# Reshaping a nanobody against an ASCH domain-containing protein

The starting design is a 120-residue nanobody directed at an ASCH domain-containing protein from Bacillota.

Target: MKLWDAPFNSIKNGSKTIEMRLNDEKRSTIKVNDVIVFTNISTGDKIKTKVDNLYKYKTFEELYNNHDKISIGYKIDETASFEDMYNYYSKEDIDKYGVVGIEVRVI

Starting binder: QLQLVESGGGLVQPGGSLRLSCEASGFTFSKLTMGWYRQAPGKQRELVAYIEKGGSTGYADSVKGRFTISRDNAKNTVYLQMNSLRPEDTAIYYCAKLGPSLDDEKYNYWGKGTPVTVSS

The two are predicted to dock like this:
Amino acid sequence: MKLWDAPFNSIKNGSKTIEMRLNDEKRSTIKVNDVIVFTNISTGDKIKTKVDNLYKYKTFEELYNNHDKISIGYKIDETASFEDMYNYYSKEDIDKYGVVGIEVRVI
Amino acid sequence: QLQLVESGGGLVQPGGSLRLSCEASGFTFSKLTMGWYRQAPGKQRELVAYIEKGGSTGYADSVKGRFTISRDNAKNTVYLQMNSLRPEDTAIYYCAKLGPSLDDEKYNYWGKGTPVTVSS
């Protein structure tokens, strides 16, 4: 999986443990104990991670209510809002697929 | 209503310059990662440049050193400065709001495109 620089570095340093995506056809094949290699789009750097858990919800609001903001990628001085995910996904796609929190650990 | 509107395309001689603009509406622009793609006749659409919400940029090898992407969050606008233009830069240039990764272009939101022709 390719990531923008900021979320890549947050997973690399261990502060972000949950990657948030739609539970689309591609993500629905991910299983606990799978290895995911993340690539920094800007640098080409790679990290190996292991999937520790999968958390499925109908909406990002539910996901945000069940996970702490640091683990999903916010800094301590940021305000977390599930509405930020509309910058990536339409409401129609969210309703179609639902959402998944992919809990990962650098290995 | 979500919209991306490109402008600044046109006809230019080899070695010339153009500045493309893309104004976004219906988004929280400062939180977006934005990009420029191009599609030449008979070819696949290709990424030209991107700019992350934090200001980090990247370029296709074919345009490095000639093109510069920038953004003005106060104007909800992303720019592509194209210098030292070549005939192979001829294409329709599309502004895009990028999804969570380059691997999933189906989540991009696309502008209508602005044509650029580089010809003697």

Numbering runs sequentially along each chain, without an antibody scheme. Every structure, gain, loss and tie described here is computed rather than measured.

The binder surrounds target W4 with T33, Y50, E52, L98 and L102, while its G99 and P100 add backbone hydrogen bonds to that tryptophan. Binder K31 in CDR1 forms a salt bridge with target D84, and binder D104 in CDR3 pairs with target R21 and R27. Each variant is built on, and compared with, the best design so far, called the parent sequence.

## P to W at position 100, D to Y at position 104

This variant is predicted to bind less strongly than the parent sequence. W100 keeps proline's contacts and also reaches target E19, M20, R21 and M85. Y104 still touches target R21 and R27 but cannot form aspartate's salt bridges, a loss that may outweigh the added packing.

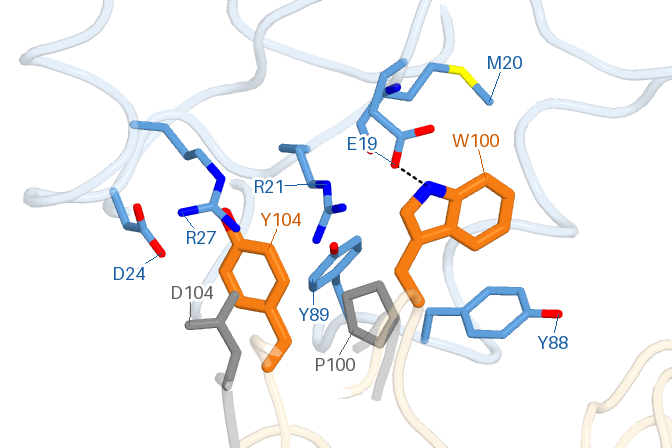
P to W at position 100 and D to Y at position 104, with old side chains gray, new ones orange, and target residues including R21, R27 and Y88 blue. Throughout, dashed lines are the polar contacts of just the one model drawn; the text follows the consensus of the predictions, so the two can differ.

## L to V at position 98, G to H at position 99

Should these changes be adopted, the target is expected to be held more weakly. In the parent sequence, L98 and the G99 backbone engage target W4. The variant cannot be placed reliably, so contacts do not explain the loss.

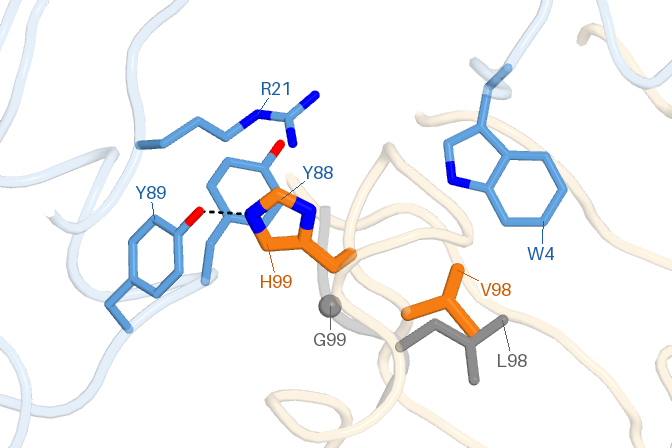
L to V at position 98 and G to H at position 99, with target W4, Y88 and Y89.

## L to H at position 32, D to I at position 103

This pair greatly impairs predicted binding. Beforehand, binder L32 rests against target N87, and binder D103 hydrogen-bonds to the backbone of target K2. No dependable arrangement emerges for the variant, and neither change can be singled out.

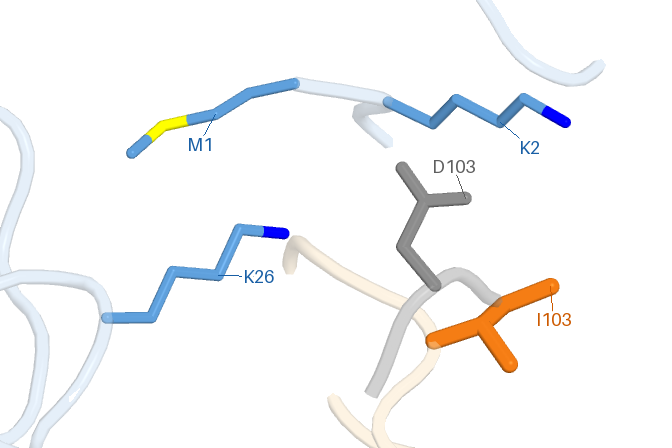
D to I at position 103, overlaid on the parent's pose beside target M1, K2 and K26.

## Y to R at position 107

Relative to the parent sequence, this change makes a far poorer predicted binder. The tyrosine lies against target L22, Y89 and D93 and hydrogen-bonds to target D24. Arginine's placement is uncertain, but its charge may suit this partly hydrophobic patch badly.

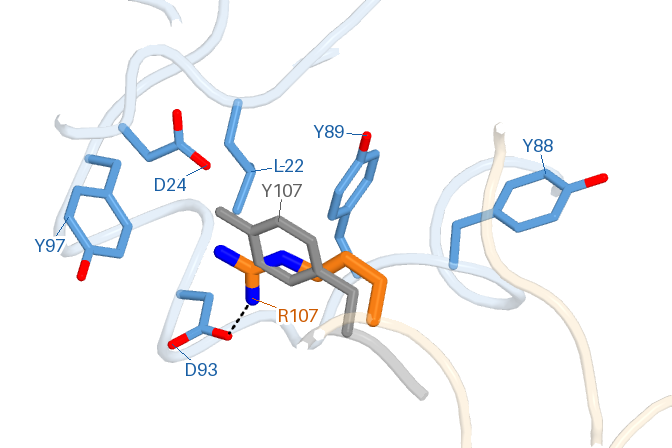
Y to R at position 107, with target L22, D24, Y89 and D93.

## P to L at position 100, L to Y at position 102

The modelled interaction gains strength, and both changes enter the parent sequence. L100 gives up a backbone hydrogen bond to target W4 but touches target M85 as well as Y88 and Y89. Y102 preserves packing with target W4 and I41 and adds packing and a backbone-to-backbone hydrogen bond with target K2. Either change could supply the gain.

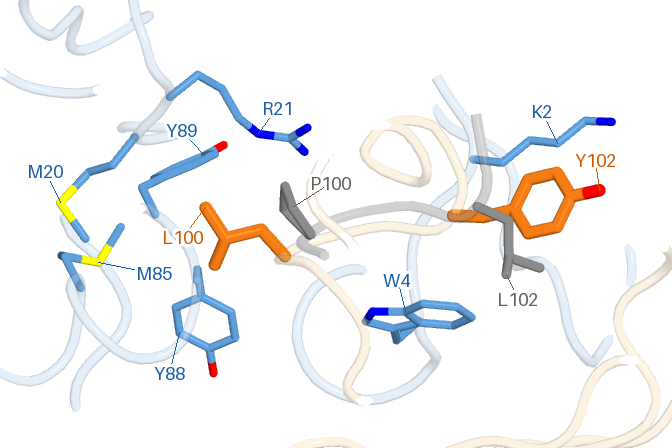
P to L at position 100 and L to Y at position 102, with target K2, W4, M85 and Y88.

## S to Y at position 56, G to L at position 99

In the prediction, this variant seems to bind far less strongly. Y56 trades serine's hydrogen bond to target D5 for simple contact. L99 reaches target Y88 and Y89 while binder L100 loses that Y89 contact, suggesting that a side chain here competes with its neighbour.

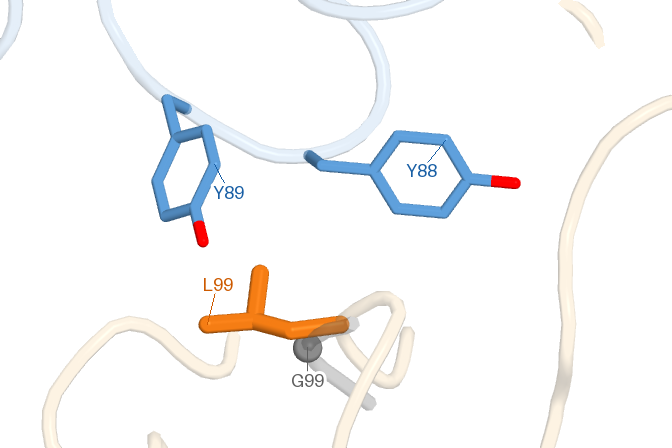
G to L at position 99, with target Y88 and Y89.

## Y to W at position 50, D to L at position 104

Adopting this pair would loosen the predicted hold on the target. W50 retains tyrosine's packing but loses its hydrogen bond to the target D5 backbone. L104 forfeits the salt bridges to target R21 and R27. Binder D103 takes them over but releases target M1 and K2, so the compensation may carry its own cost.

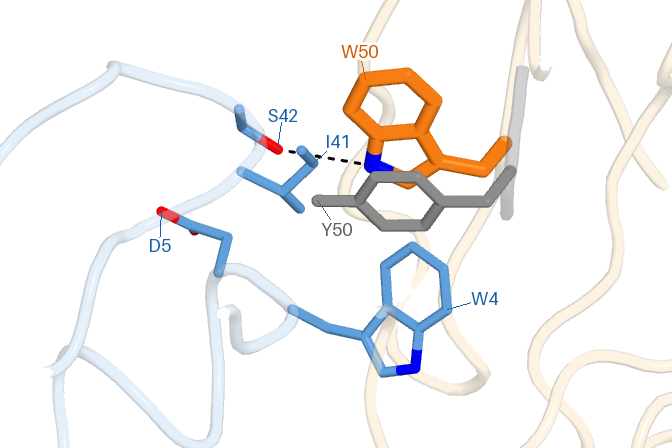
Y to W at position 50, with target W4, D5, I41 and S42.

## K to N at position 97

This change is worth a look, because it sharply impairs predicted binding even though asparagine keeps lysine's hydrogen bond to the target N87 backbone. Binder Y50 and S56 lose hydrogen bonds to target D5, but the contacts at position 97 itself leave the drop unexplained.

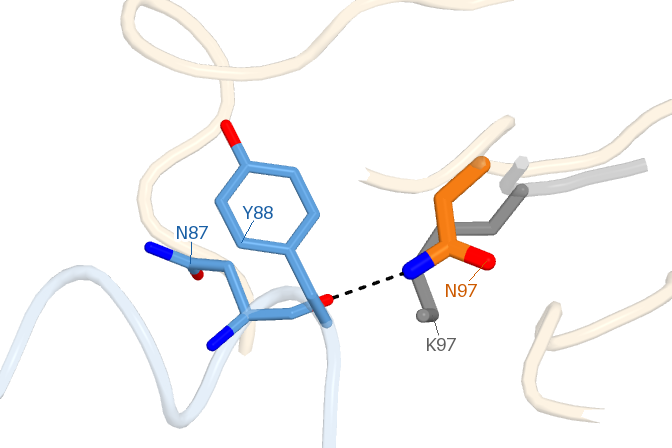
K to N at position 97, with target N87 and Y88.

## Y to L at position 107

Relative to the parent sequence, leucine makes a better predicted binder, and it is carried forward. It stays against target Y89 while giving up tyrosine's contacts with target L22 and D24. Lost contacts do not explain a gain, but the contrast with arginine suggests that nonpolar character matters more here than hydrogen bonding.

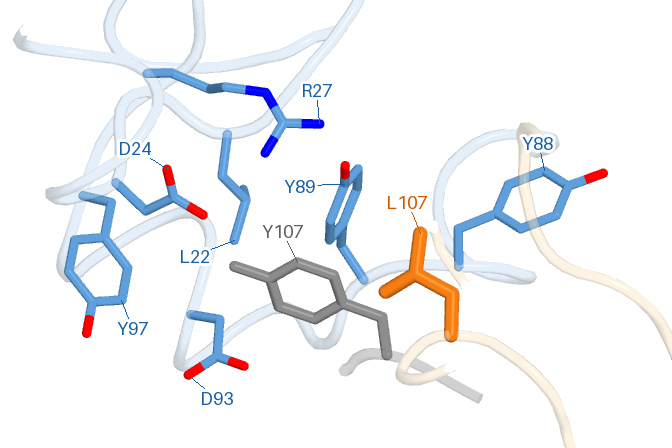
Y to L at position 107, with target L22, D24 and Y89.

## L to P at positions 98 and 100

The computed interaction loses a great deal of strength. P98 still meets target W4, while P100 keeps target Y88 and Y89 but no longer reaches R21 or M85. Reduced packing and proline's restricted backbone could both contribute.

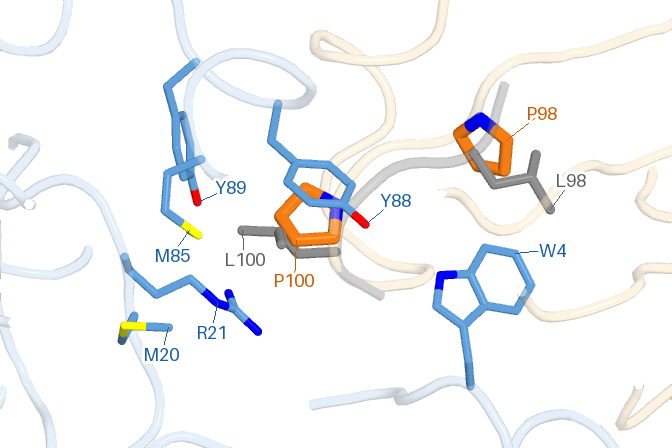
L to P at positions 98 and 100, with target W4, R21, M85 and Y88.

## Y to T at position 50, G to L at position 99

It seems from the prediction that this variant binds much less strongly. Threonine removes the ring that lies against target W4 and I41, and leucine adds bulk where glycine's backbone bonds to target W4. Without a trustworthy pose, either explanation remains tentative.

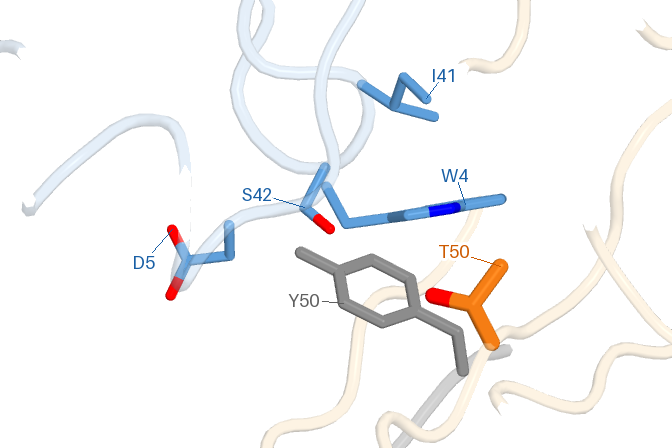
Y to T at position 50, with target W4, D5, I41 and S42.

## L to P at position 98

Should this change be adopted alone, the target is expected to be held far more weakly. Proline touches target W4 as leucine does, but binder S101 loses contact with target L3. Proline lacks a backbone NH and limits rotation, so it may distort CDR3.

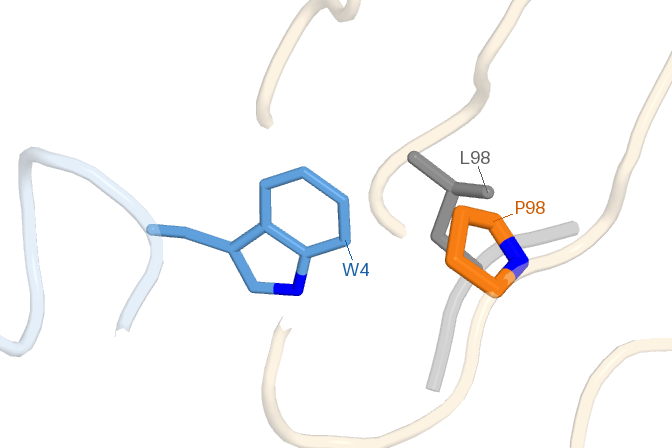
L to P at position 98, with target W4.

## G to Y at position 54, D to S at position 103

This pair is worth a look, because it improves predicted binding, and both changes join the parent sequence. Where glycine has no lasting contact, Y54 lies against target K75 and E78. S103 gives up aspartate's packing with target M1 and K2, but keeps a hydrogen bond to the K2 backbone and adds another through its own backbone. A wider CDR2 footprint, better backbone pairing or both may be responsible.

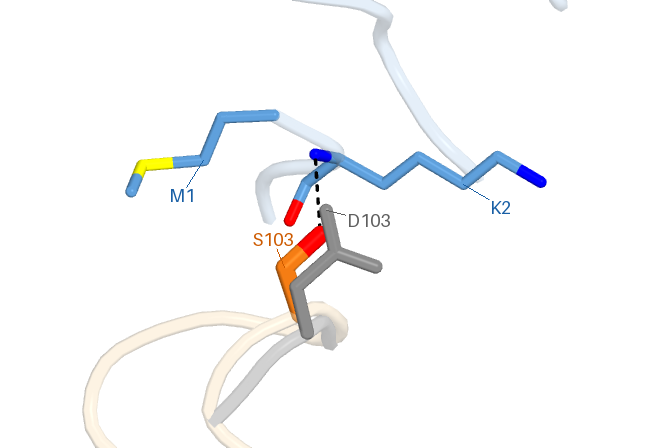
D to S at position 103, with target M1 and K2.

## Y to E at position 54, S to W at position 101

Relative to the parent sequence, these changes make a much poorer predicted binder, with no reliable pose. Glutamate might be repelled by target E78, which the tyrosine touches. Tryptophan might not fit where the small serine meets target L3.

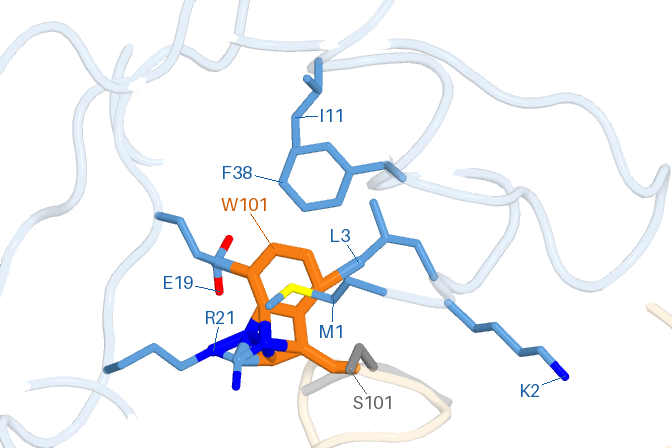
S to W at position 101, with target L3, E19, R21 and F38.

## Y to W at position 50

The modelled interaction keeps about the same strength, and the parent sequence retains tyrosine. Tryptophan also covers target W4, I41 and S42, though without tyrosine's hydrogen bonds to target D5 and S42. Aromatic packing therefore appears sufficient, which points to D to L at position 104 as the likelier cause of the earlier paired loss.

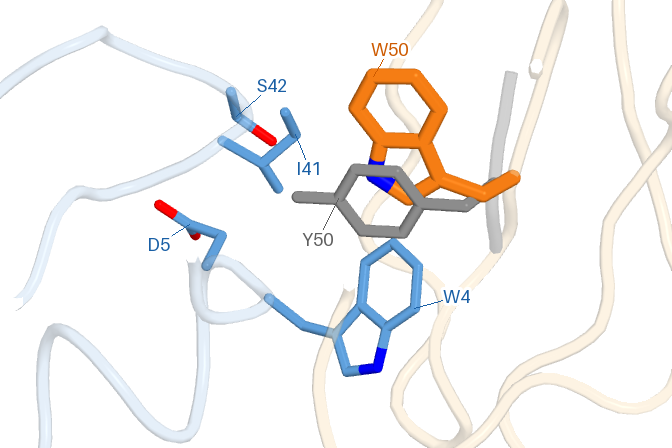
Y to W at position 50, with target W4, D5, I41 and S42.

## G to I at position 99, S to T at position 101

This variant is predicted to bind far less strongly. Both changes put branched side chains into the stretch of CDR3 that meets target W4 and L3. Crowding is plausible, although the variant's placement is too uncertain to show it.

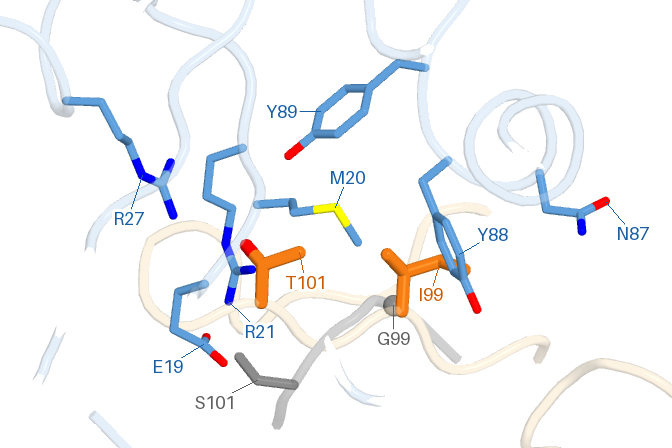
G to I at position 99 and S to T at position 101, overlaid on the parent's pose near target R21, Y88 and Y89.

## K to R at position 31

Should arginine be adopted, the target is expected to be held about equally tightly, so lysine stays. Both residues form a salt bridge with target D84. Arginine adds a hydrogen bond to the target T79 backbone, while binder E52 loses contact with target W4. The shared positive charge may be what counts.

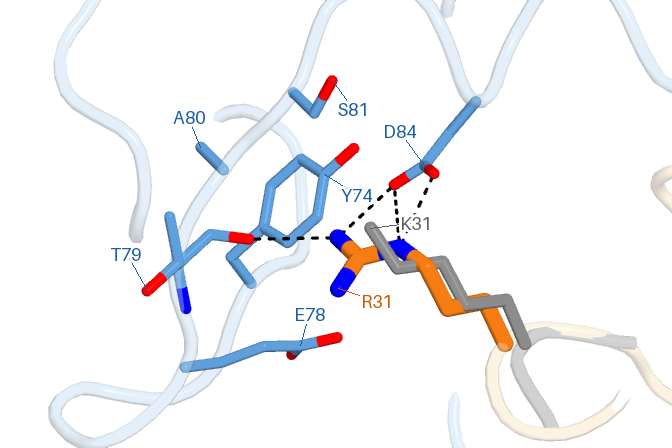
K to R at position 31, with target T79 and D84.

## The final design

The best design overall carries G to Y at position 54, P to L at position 100, L to Y at position 102, D to S at position 103 and Y to L at position 107. It is predicted to bind far better than the starting design, with a confidently modelled interface.

Final binder: QLQLVESGGGLVQPGGSLRLSCEASGFTFSKLTMGWYRQAPGKQRELVAYIEKYGSTGYADSVKGRFTISRDNAKNTVYLQMNSLRPEDTAIYYCAKLGLSYSDEKLNYWGKGTPVTVSS

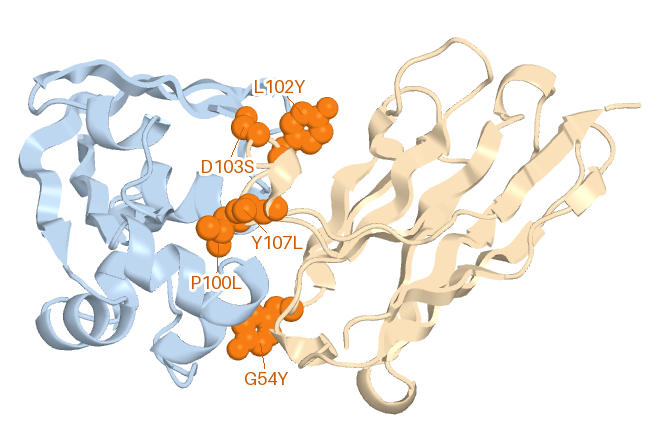
The final complex, with the target pale blue, the binder pale orange and side chains that differ from the start as orange spheres.

## What this target wants from a binder

The predictions favor a binder that encloses target W4, using an aromatic residue at position 50, leucine at 98 and glycine at 99. They favor leucine at 100 against target M85, Y88 and Y89, and leucine at 107 beside target Y89. Binder Y102 and S103 pair with the backbone of target K2, while binder Y54 extends the interface to target K75 and E78. The gains at positions 54, 100, 102 and 103 come from paired changes, so their individual shares are unknown.

Around this core, the favored designs keep lysine or arginine at 31 for target D84, aspartate at 104 for target R21 and R27, and lysine at 97.

The predictions argue most directly against asparagine at binder position 97, proline at 98 and arginine at 107. Every variant that enlarges binder G99 or S101, or removes the charge of binder D104, also fares worse, although always alongside another change.